Engineer: A phenylalanine sits on a target strand, just where our minibinder lays a strand of its own. The target is a formiminotransferase N-terminal subdomain domain-containing protein from a Candidatus Poseidoniales archaeon.

Target sequence: MTSPLVECVPNISEGRDLATIEAIVDAVRSTDGCTVLGVEPDADYHRTVITFAGPPESVVEGAIALIEASVAMLDMRQHSGEHPRLGVVDVCPFIPLRDVSMEACADMARTVVARLAERGDIPLFPVRCCSVVR

Starting binder: SSAKERLKKLMDKVDKEFEKILKKYGVKIPAMGLMGIAYEMPPDATEEDYEKVEEEMEKVLKKHEKTFRKIIKELRQ

Folding the sequences together gives this model.
Amino acid sequence: MTSPLVECVPNISEGRDLATIEAIVDAVRSTDGCTVLGVEPDADYHRTVITFAGPPESVVEGAIALIEASVAMLDMRQHSGEHPRLGVVDVCPFIPLRDVSMEACADMARTVVARLAERGDIPLFPVRCCSVVR
Amino acid sequence: SSAKERLKKLMDKVDKEFEKILKKYGVKIPAMGLMGIAYEMPPDATEEDYEKVEEEMEKVLKKHEKTFRKIIKELRQ
Repeated sequence: MTSPLVECVPNISEGRDLATIEAIVDAVRSTDGCTVLGVEPDADYHRTVITFAGPPESVVEGAIALIEASVAMLDMRQHSGEHPRLGVVDVCPFIPLRDVSMEACADMARTVVARLAERGDIPLFPVRCCSVVR
Repeated sequence: SSAKERLKKLMDKVDKEFEKILKKYGVKIPAMGLMGIAYEMPPDATEEDYEKVEEEMEKVLKKHEKTFRKIIKELRQ
């Protein structure tokens, strides 16, 4: 018997400050059931790709923890104004790896958004443009 | 609870409307994103195809924007 596994691949708006990147990654590492598979800073694009995986429930919590840490650590002053939703986390895809449907991944995304929506300090706007792997 | 359930239903409705648009362009959906569908255009997609998909998706978002903002406001009270 295998357990369900989901991969999450957020992109954060920091590619240079390694201490800040590590602090954000540590939020995922501290989430029970989440395993960080990769941290790929890109100083030229000023972005970091973080890859982690785990059971669906754990990945939901890890994504929330990462977004909250990113908002706190990357400072609203850098992203104030008319930037898209979440500002400091551009793409956060949920990828089914094992024994998880695409519909379950959609439910995970809905759960994350619903949890973040209860927080008055995290700006949420209707999606204007889906992040696309081109 | 009720507002949270309505948010999830709205997101499901938007996802289904997006899938309808994407099906017209032969698009595969390899992942689900936080605020919509992460998708991959076919290899032969033109720049015009990308623009049309984005335009149609924006119309869906504008159609539901007022309802989304109302639900978020209720959740934050």

Analyst: That is the target's Phe94, which shares a backbone hydrogen bond with the binder's Met32. Every structure and outcome here is computed, and none is measured. Edited residues belong to the binder and the residues they touch to the target. Each step is compared with the incumbent, the best design so far.

Engineer: Take isoleucine 37 to proline. Ile37, on the binder's second strand, only grazes Ser131.

Analyst: It is expected to help greatly, and becomes the incumbent. Pro37 brushes Cys129, Cys130 and Ser131, and binder Ala31 gains Pro93. Such light contacts explain little; proline may steady the backbone.

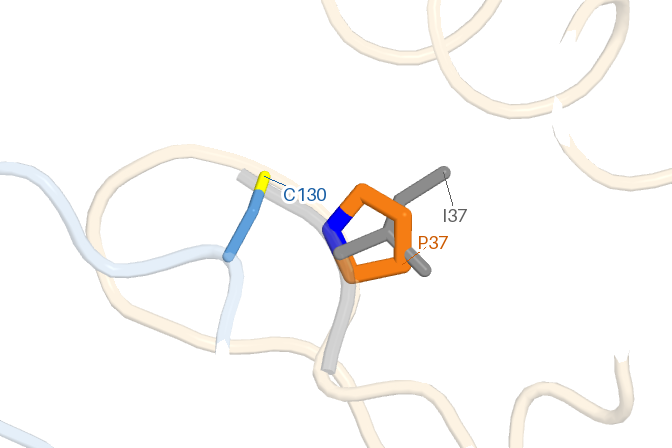
Isoleucine 37 to proline near Cys130, with the old side chain gray, the new one orange and target residues blue. These views use one predicted model apiece and draw its polar contacts as dashes; some don't hold up in repeat predictions, and the text doesn't count them.

Engineer: What about leucine 34 to valine, glutamate 65 to glutamine and isoleucine 72 to methionine? Loop residue Leu34 rests on Cys92, Phe94, Val112 and Val113. On the second helix, Glu65 skims Phe125 and Pro126, while Ile72 meets Ala117 and Leu124.

Analyst: Together they are predicted to be very harmful. No reliable binding arrangement emerges, so the cause stays open.

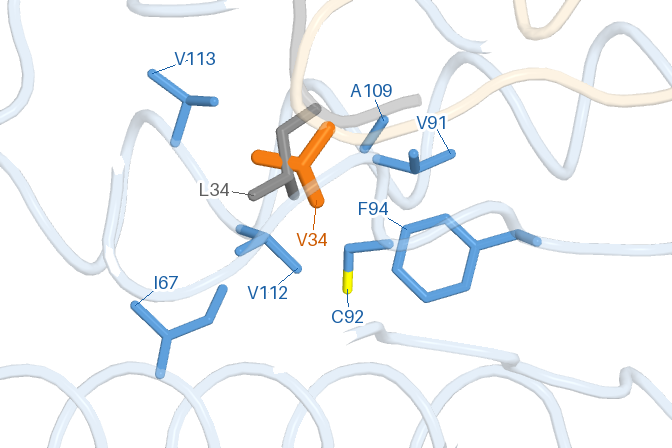
Leucine 34 to valine among Cys92, Phe94, Val112 and Val113.

Engineer: And methionine 32 to alanine alone? Its side chain lies against Met102, Cys105 and Ala106.

Analyst: Expect it to hurt badly. The binder has no convincing placement, perhaps because this incumbent depends on methionine's reach to the target helix.

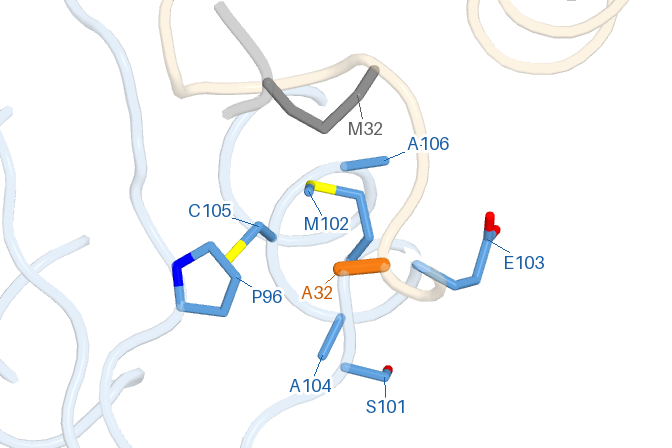
Methionine 32 to alanine, overlaid on the incumbent's pose, near Met102, Cys105 and Ala106.

Engineer: Lysine 8 to leucine, with alanine 31 to isoleucine? Lys8, on the first helix, leans on Arg110; Ala31, on the first strand, meets Pro93 and Ile95.

Analyst: The pair is predicted to be severely harmful, leaving the docking uncertain. Isoleucine might crowd the strands, but either edit could be responsible.

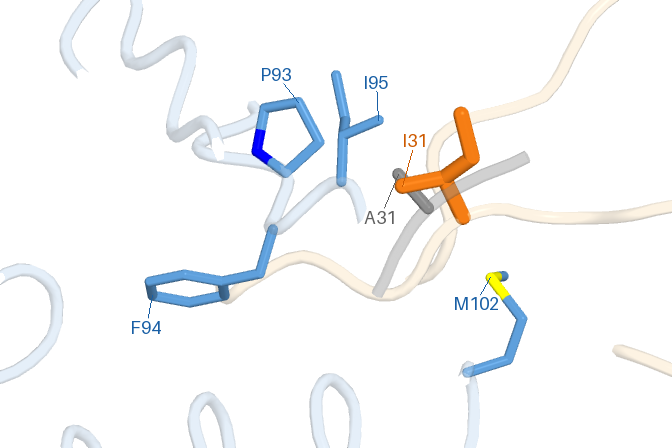
Alanine 31 to isoleucine beside Pro93, Phe94 and Ile95.

Engineer: Consider lysine 8 to tryptophan, glycine 33 to phenylalanine and proline 37 to tyrosine. Lys8 contacts Arg110, Gly33 lightly touches Cys92, Pro93 and Ala109, and Pro37 skims Cys129 through Ser131.

Analyst: These are expected to hurt a great deal. No dependable complex forms. Plausibly the rings lack room, especially in place of glycine.

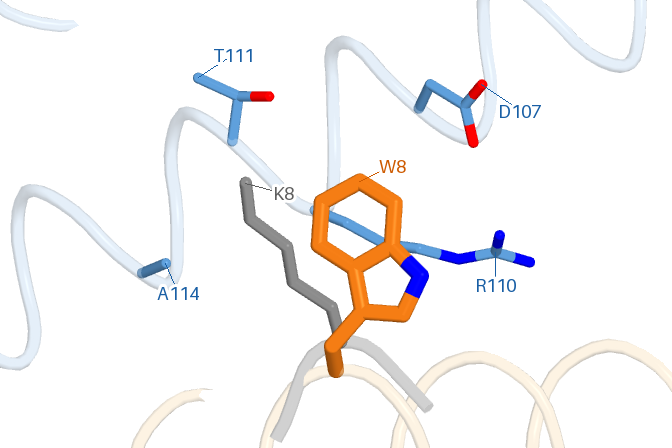
Lysine 8 to tryptophan near Asp107, Arg110 and Thr111.

Engineer: Tyrosine 39 to threonine and arginine 76 to methionine? Tyr39 pairs backbones with Ser131 and covers Val132. Arg76, ending the second helix, hydrogen-bonds to the backbone of Ala117 and Ile122.

Analyst: They are predicted to be very harmful, with no trustworthy fit. Threonine offers less surface and methionine cannot donate arginine's hydrogen bonds; either loss might matter.

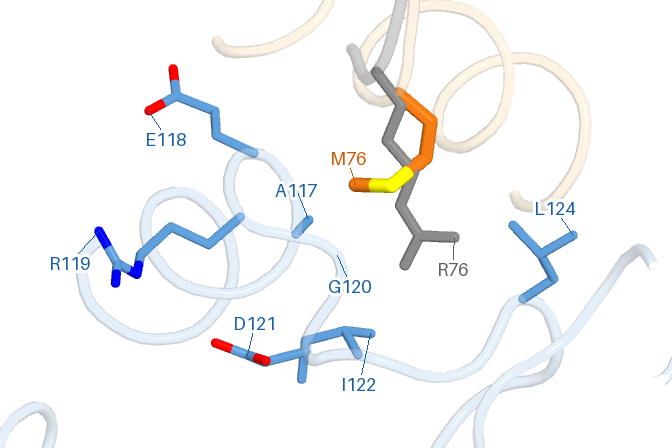
Arginine 76 to methionine, overlaid on the incumbent's pose, near Ala117, Gly120 and Ile122.

Engineer: How about proline 30 to isoleucine and isoleucine 72 to tyrosine? Pro30 grazes Ile95, Pro96 and Met102; Ile72 sits against Ala117 and Leu124.

Analyst: This pair is expected to help, and both edits are kept. Ile30 also brushes Val133, and Tyr72 adds Phe125. Binder Ile29 gains Met102 and binder Leu75 gains Ala117, though Arg76 loses its hydrogen bonds. Broader nonpolar packing probably compensates.

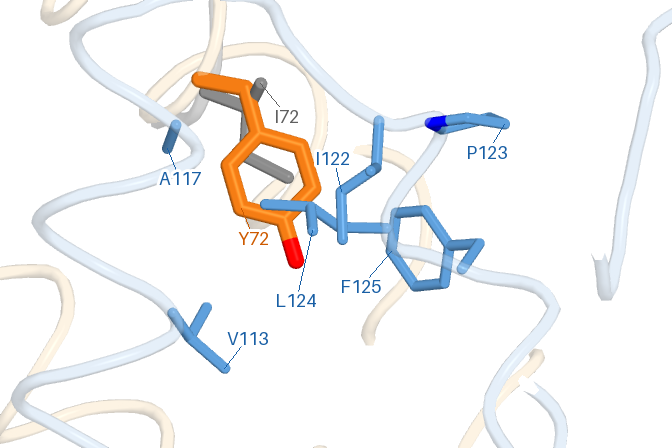
Isoleucine 72 to tyrosine by Ala117, Leu124 and Phe125.

Engineer: Leucine 34 to phenylalanine, plus histidine 64 to phenylalanine? Leu34 occupies the hollow between Cys92, Phe94, Val112 and Val113; His64 has no lasting target contact.

Analyst: That is predicted to be harmful. Phe34 additionally reaches the target's Ile67 and Ala109, while Phe64 stays clear. The ring may overfill the hollow, although the other edit could contribute.

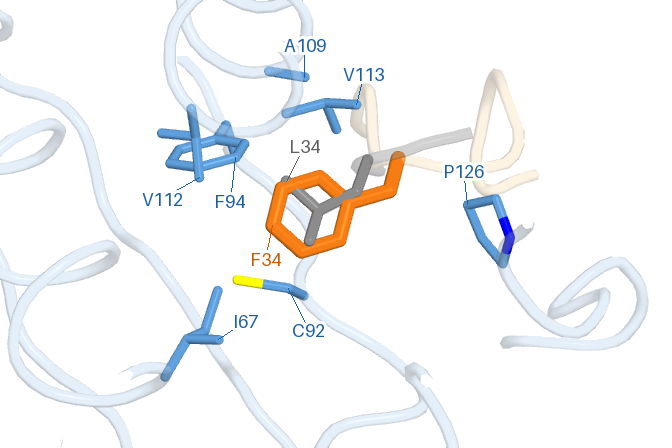
Leucine 34 to phenylalanine among the target's Ile67, Phe94, Ala109 and Val112.

Engineer: Isoleucine 30 to valine and methionine 32 to glutamate? Ile30 skims Ile95, Pro96, Met102 and Val133; Met32 bonds with Phe94 and covers Met102, Cys105 and Ala106.

Analyst: They are expected to hurt sharply. Val30 lets go of Pro96 and Val133, while Glu32 keeps methionine's contacts. Burying a charge on that nonpolar patch is a likely cost.

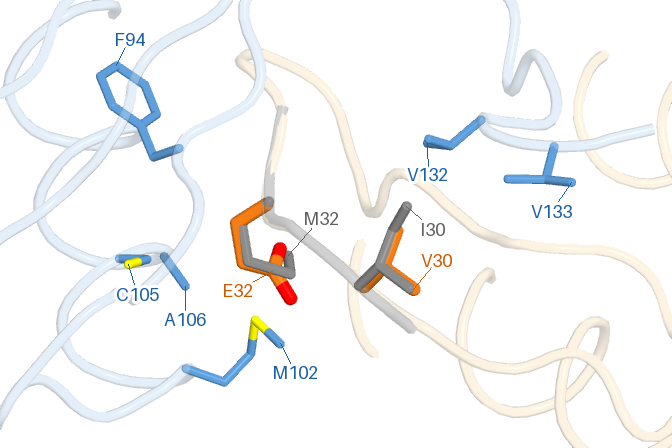
Methionine 32 to glutamate and isoleucine 30 to valine near Phe94, Met102 and Val133.

Engineer: What of methionine 32 to alanine with leucine 61 to glutamate? Met32 has those same contacts, and Leu61, on the second helix, presses on Arg128.

Analyst: The combination is predicted to be harmless, but no gain, so the incumbent stays. Ala32 loses only Met102; Glu61 merely grazes Pro126 and Val127. Binder Ile29 now contacts Met102, which may make methionine dispensable.

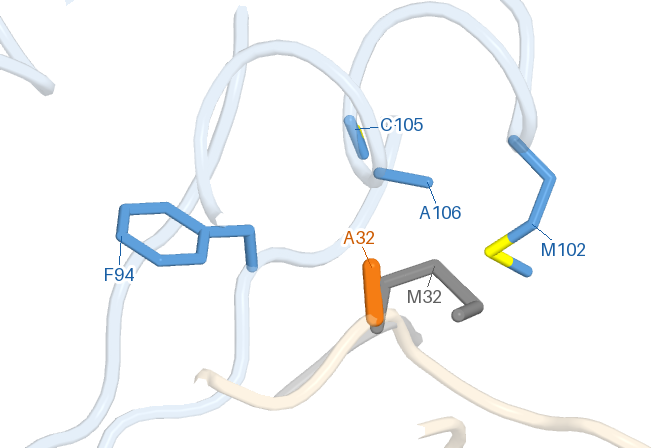
Methionine 32 to alanine beside Phe94, Met102, Cys105 and Ala106.

Engineer: Methionine 35 to histidine and alanine 38 to methionine? Met35, in the loop, skims Val127 and Cys129; Ala38, on the second strand, skims Pro93 and Ser131.

Analyst: These are predicted to be helpful and make a new incumbent. His35 nestles against Arg85, Arg128 and Cys129, hydrogen-bonding to the backbone of Val127 and Cys129. Met38 reaches Val91, Pro93 and Val133. Each apparently firms up a loose contact, so neither gets sole credit.

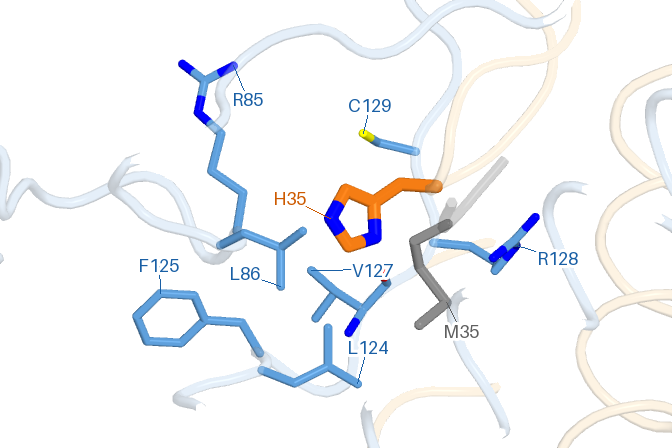
Methionine 35 to histidine near Arg85, Val127, Arg128 and Cys129.

Engineer: Suppose histidine 35 to methionine and tyrosine 39 to phenylalanine. His35 holds those new bonds; Tyr39 lies along Cys130 through Val132 and pairs backbones with Ser131 and Val133.

Analyst: Expect that to hurt. Met35 makes only glancing contacts, and Phe39 keeps Ser131 and Val132 but loses the pairing. The missing hydrogen bonds probably loosen the grip on this target loop.

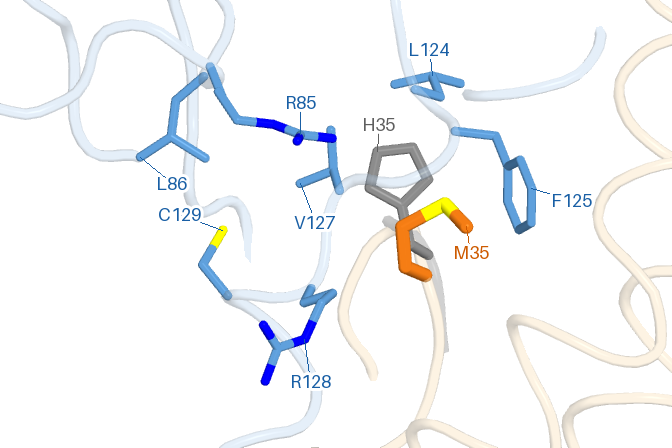
Histidine 35 to methionine near Val127, Arg128 and Cys129.

Engineer: Proline 37 to phenylalanine with tyrosine 39 to arginine? Both now contact Cys130 and pair backbones with Ser131.

Analyst: The predicted effect is very harmful. Both replacements just skim the loop, and binder Tyr50 loses Val132 and Arg134. The second strand seems to slip out of alignment.

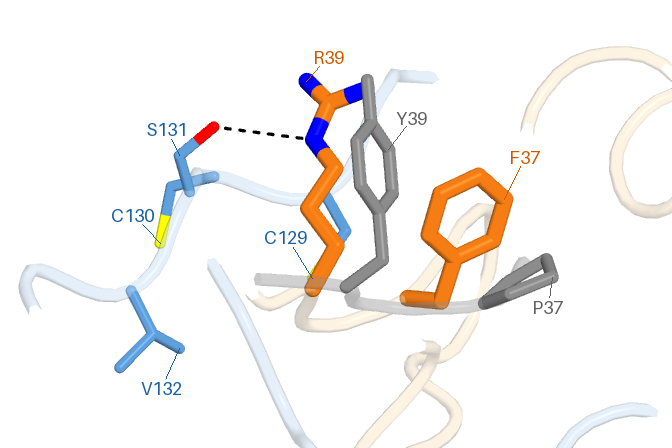
Tyrosine 39 to arginine and proline 37 to phenylalanine along Cys129 through Val132.

Engineer: Alanine 31 to proline and tyrosine 72 to leucine? Ala31 brushes Pro93 through Ile95 and Met102; Tyr72 spans Ala117, Leu124 and Phe125.

Analyst: They are expected to hurt heavily, and the binder's position becomes unclear. Proline could distort the first strand, or leucine could cover too little.

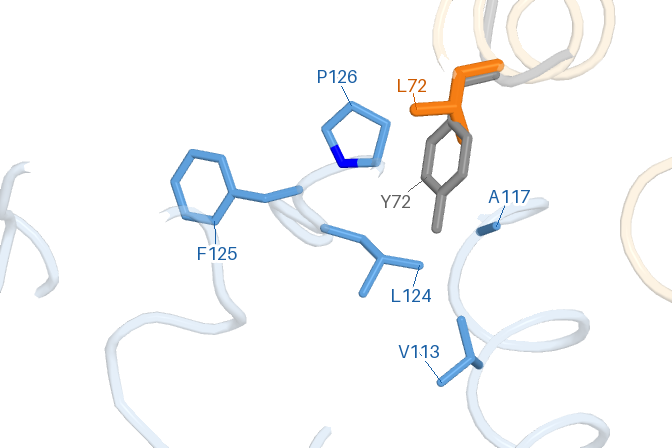
Tyrosine 72 to leucine, overlaid on the incumbent's pose, by Ala117, Leu124 and Phe125.

Engineer: Take aspartate 12 to lysine, methionine 32 to alanine and leucine 34 to valine. Asp12, on the first helix, salt-bridges Arg110 but lies near Glu103. Met32 covers Met102, Cys105 and Ala106; Leu34 meets Cys92, Phe94, Val112 and Val113.

Analyst: The trio is expected to help, and carries forward. Ala32 retains its Phe94 bond, while Val34 gives up Val112 and Val113 but gains a backbone bond with Cys92. Smaller side chains may let the strands pair more closely. Both edits featured in earlier setbacks, so context evidently matters. Lys12 trades its salt bridge for a like charge beside Arg110, which explains no gain.

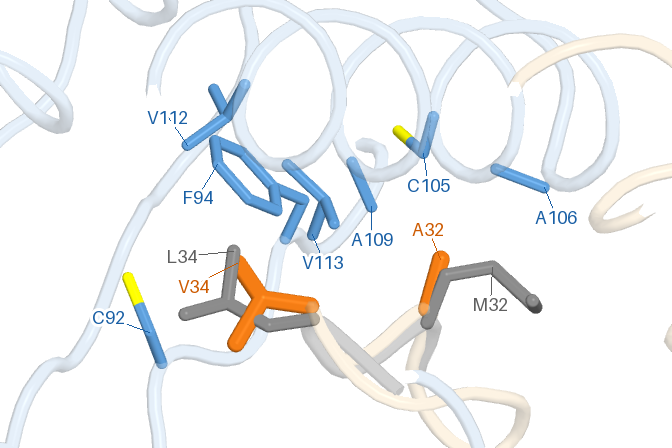
Leucine 34 to valine and methionine 32 to alanine near Cys92, Phe94 and Cys105.

Engineer: Alanine 32 to lysine and phenylalanine 68 to tyrosine? Ala32 tucks against Cys105 and Ala106; Phe68, on the second helix, meets Val127 and Arg128.

Analyst: Those are predicted to be highly harmful, with no credible docking. Charge at 32 is again a suspect, though the added hydroxyl might also fit poorly.

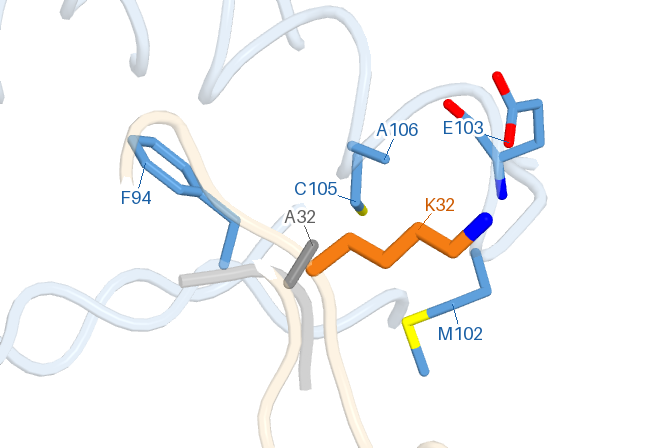
Alanine 32 to lysine, overlaid on the incumbent's pose, near Phe94, Cys105 and Ala106.

Engineer: Phenylalanine 18 to threonine, with isoleucine 30 to tyrosine? Phe18, on the first helix, covers Arg128 through Cys130; Ile30 rests on Val133.

Analyst: This is expected to hurt. Tyr30 keeps Val133, but Thr18 loses steady contact, so the missing phenylalanine ring is the likelier cause.

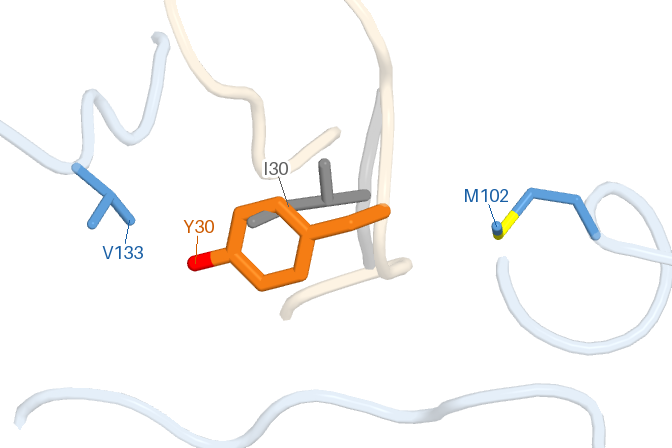
Isoleucine 30 to tyrosine near Met102 and Val133.

Engineer: Isoleucine 29 to glutamine? Ile29, on the first strand, leans on Met102.

Analyst: It is predicted to be harmless, without displacing the incumbent. Gln29 still meets Met102, suggesting this position tolerates a polar side chain.

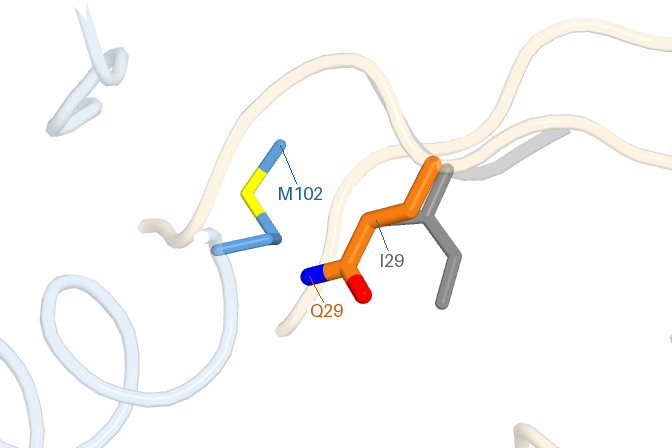
Isoleucine 29 to glutamine beside Met102.

Engineer: Valine 14 to tyrosine, aspartate 15 to tyrosine and methionine 57 to leucine? On the first helix, Val14 touches Arg128 and Asp15 salt-bridges Arg110 and Arg128. Met57, on the second, touches Cys130.

Analyst: They are expected to hurt severely. Tyr14 finds no stable partner, Tyr15 moves to Ala106, and Leu57 shifts to Cys129. Losing the acid between the arginines probably contributes.

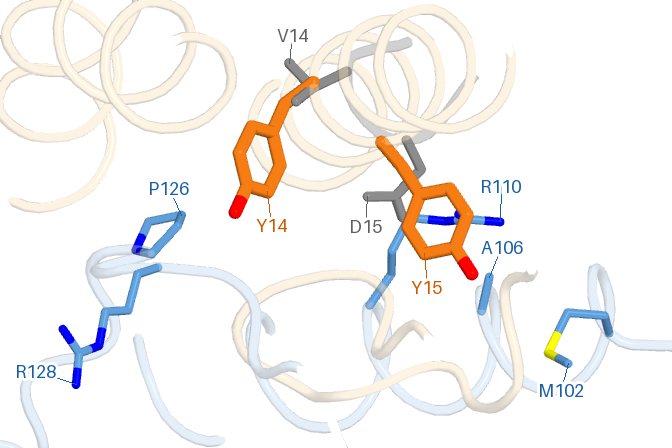
Aspartate 15 to tyrosine and valine 14 to tyrosine near Ala106, Arg110 and Arg128.

Engineer: Which design comes out best?

Analyst: The one adding Lys12, Ala32 and Val34 to Ile30, His35, Pro37, Met38 and Tyr72. It is predicted to be far better than the start, with a confidently modelled interface.

Final binder: SSAKERLKKLMKKVDKEFEKILKKYGVKIIAAGVHGPMYEMPPDATEEDYEKVEEEMEKVLKKHEKTFRKIYKELRQ

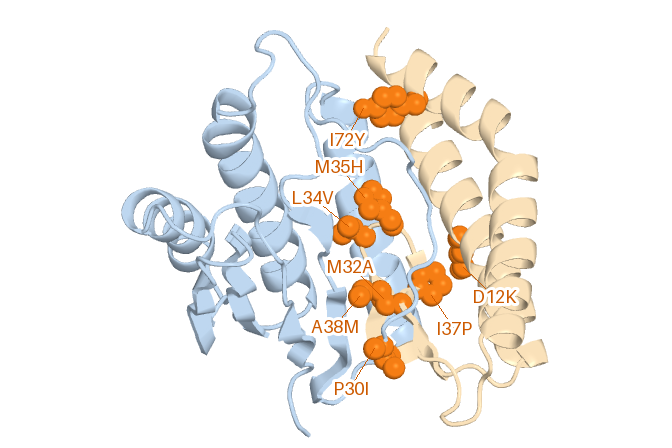
The whole final complex, with the target pale blue, the binder pale orange and side chains that differ from the start as orange spheres.

Engineer: What does this target want from a binder?

Analyst: The predictions favor backbone pairing along two stretches. Small, nonpolar Ala32 and Val34 pair with the target's Phe94 and Cys92, provided the surrounding design supports them. Hydrogen-bonding His35, rigid Pro37 and aromatic Tyr39 follow the target loop from Pro126 to Val133, with Met38 reaching across to Pro93.

From the binder's helices, they favor an acid at 15 between Arg110 and Arg128, a phenylalanine at 18 over Arg128 through Cys130, and a tyrosine at 72 by Ala117. They lean against charge at 32, rings at 33, 34 or 37, and replacing Ala31 or Tyr39. Those cautions come from combined edits, so each is an inference.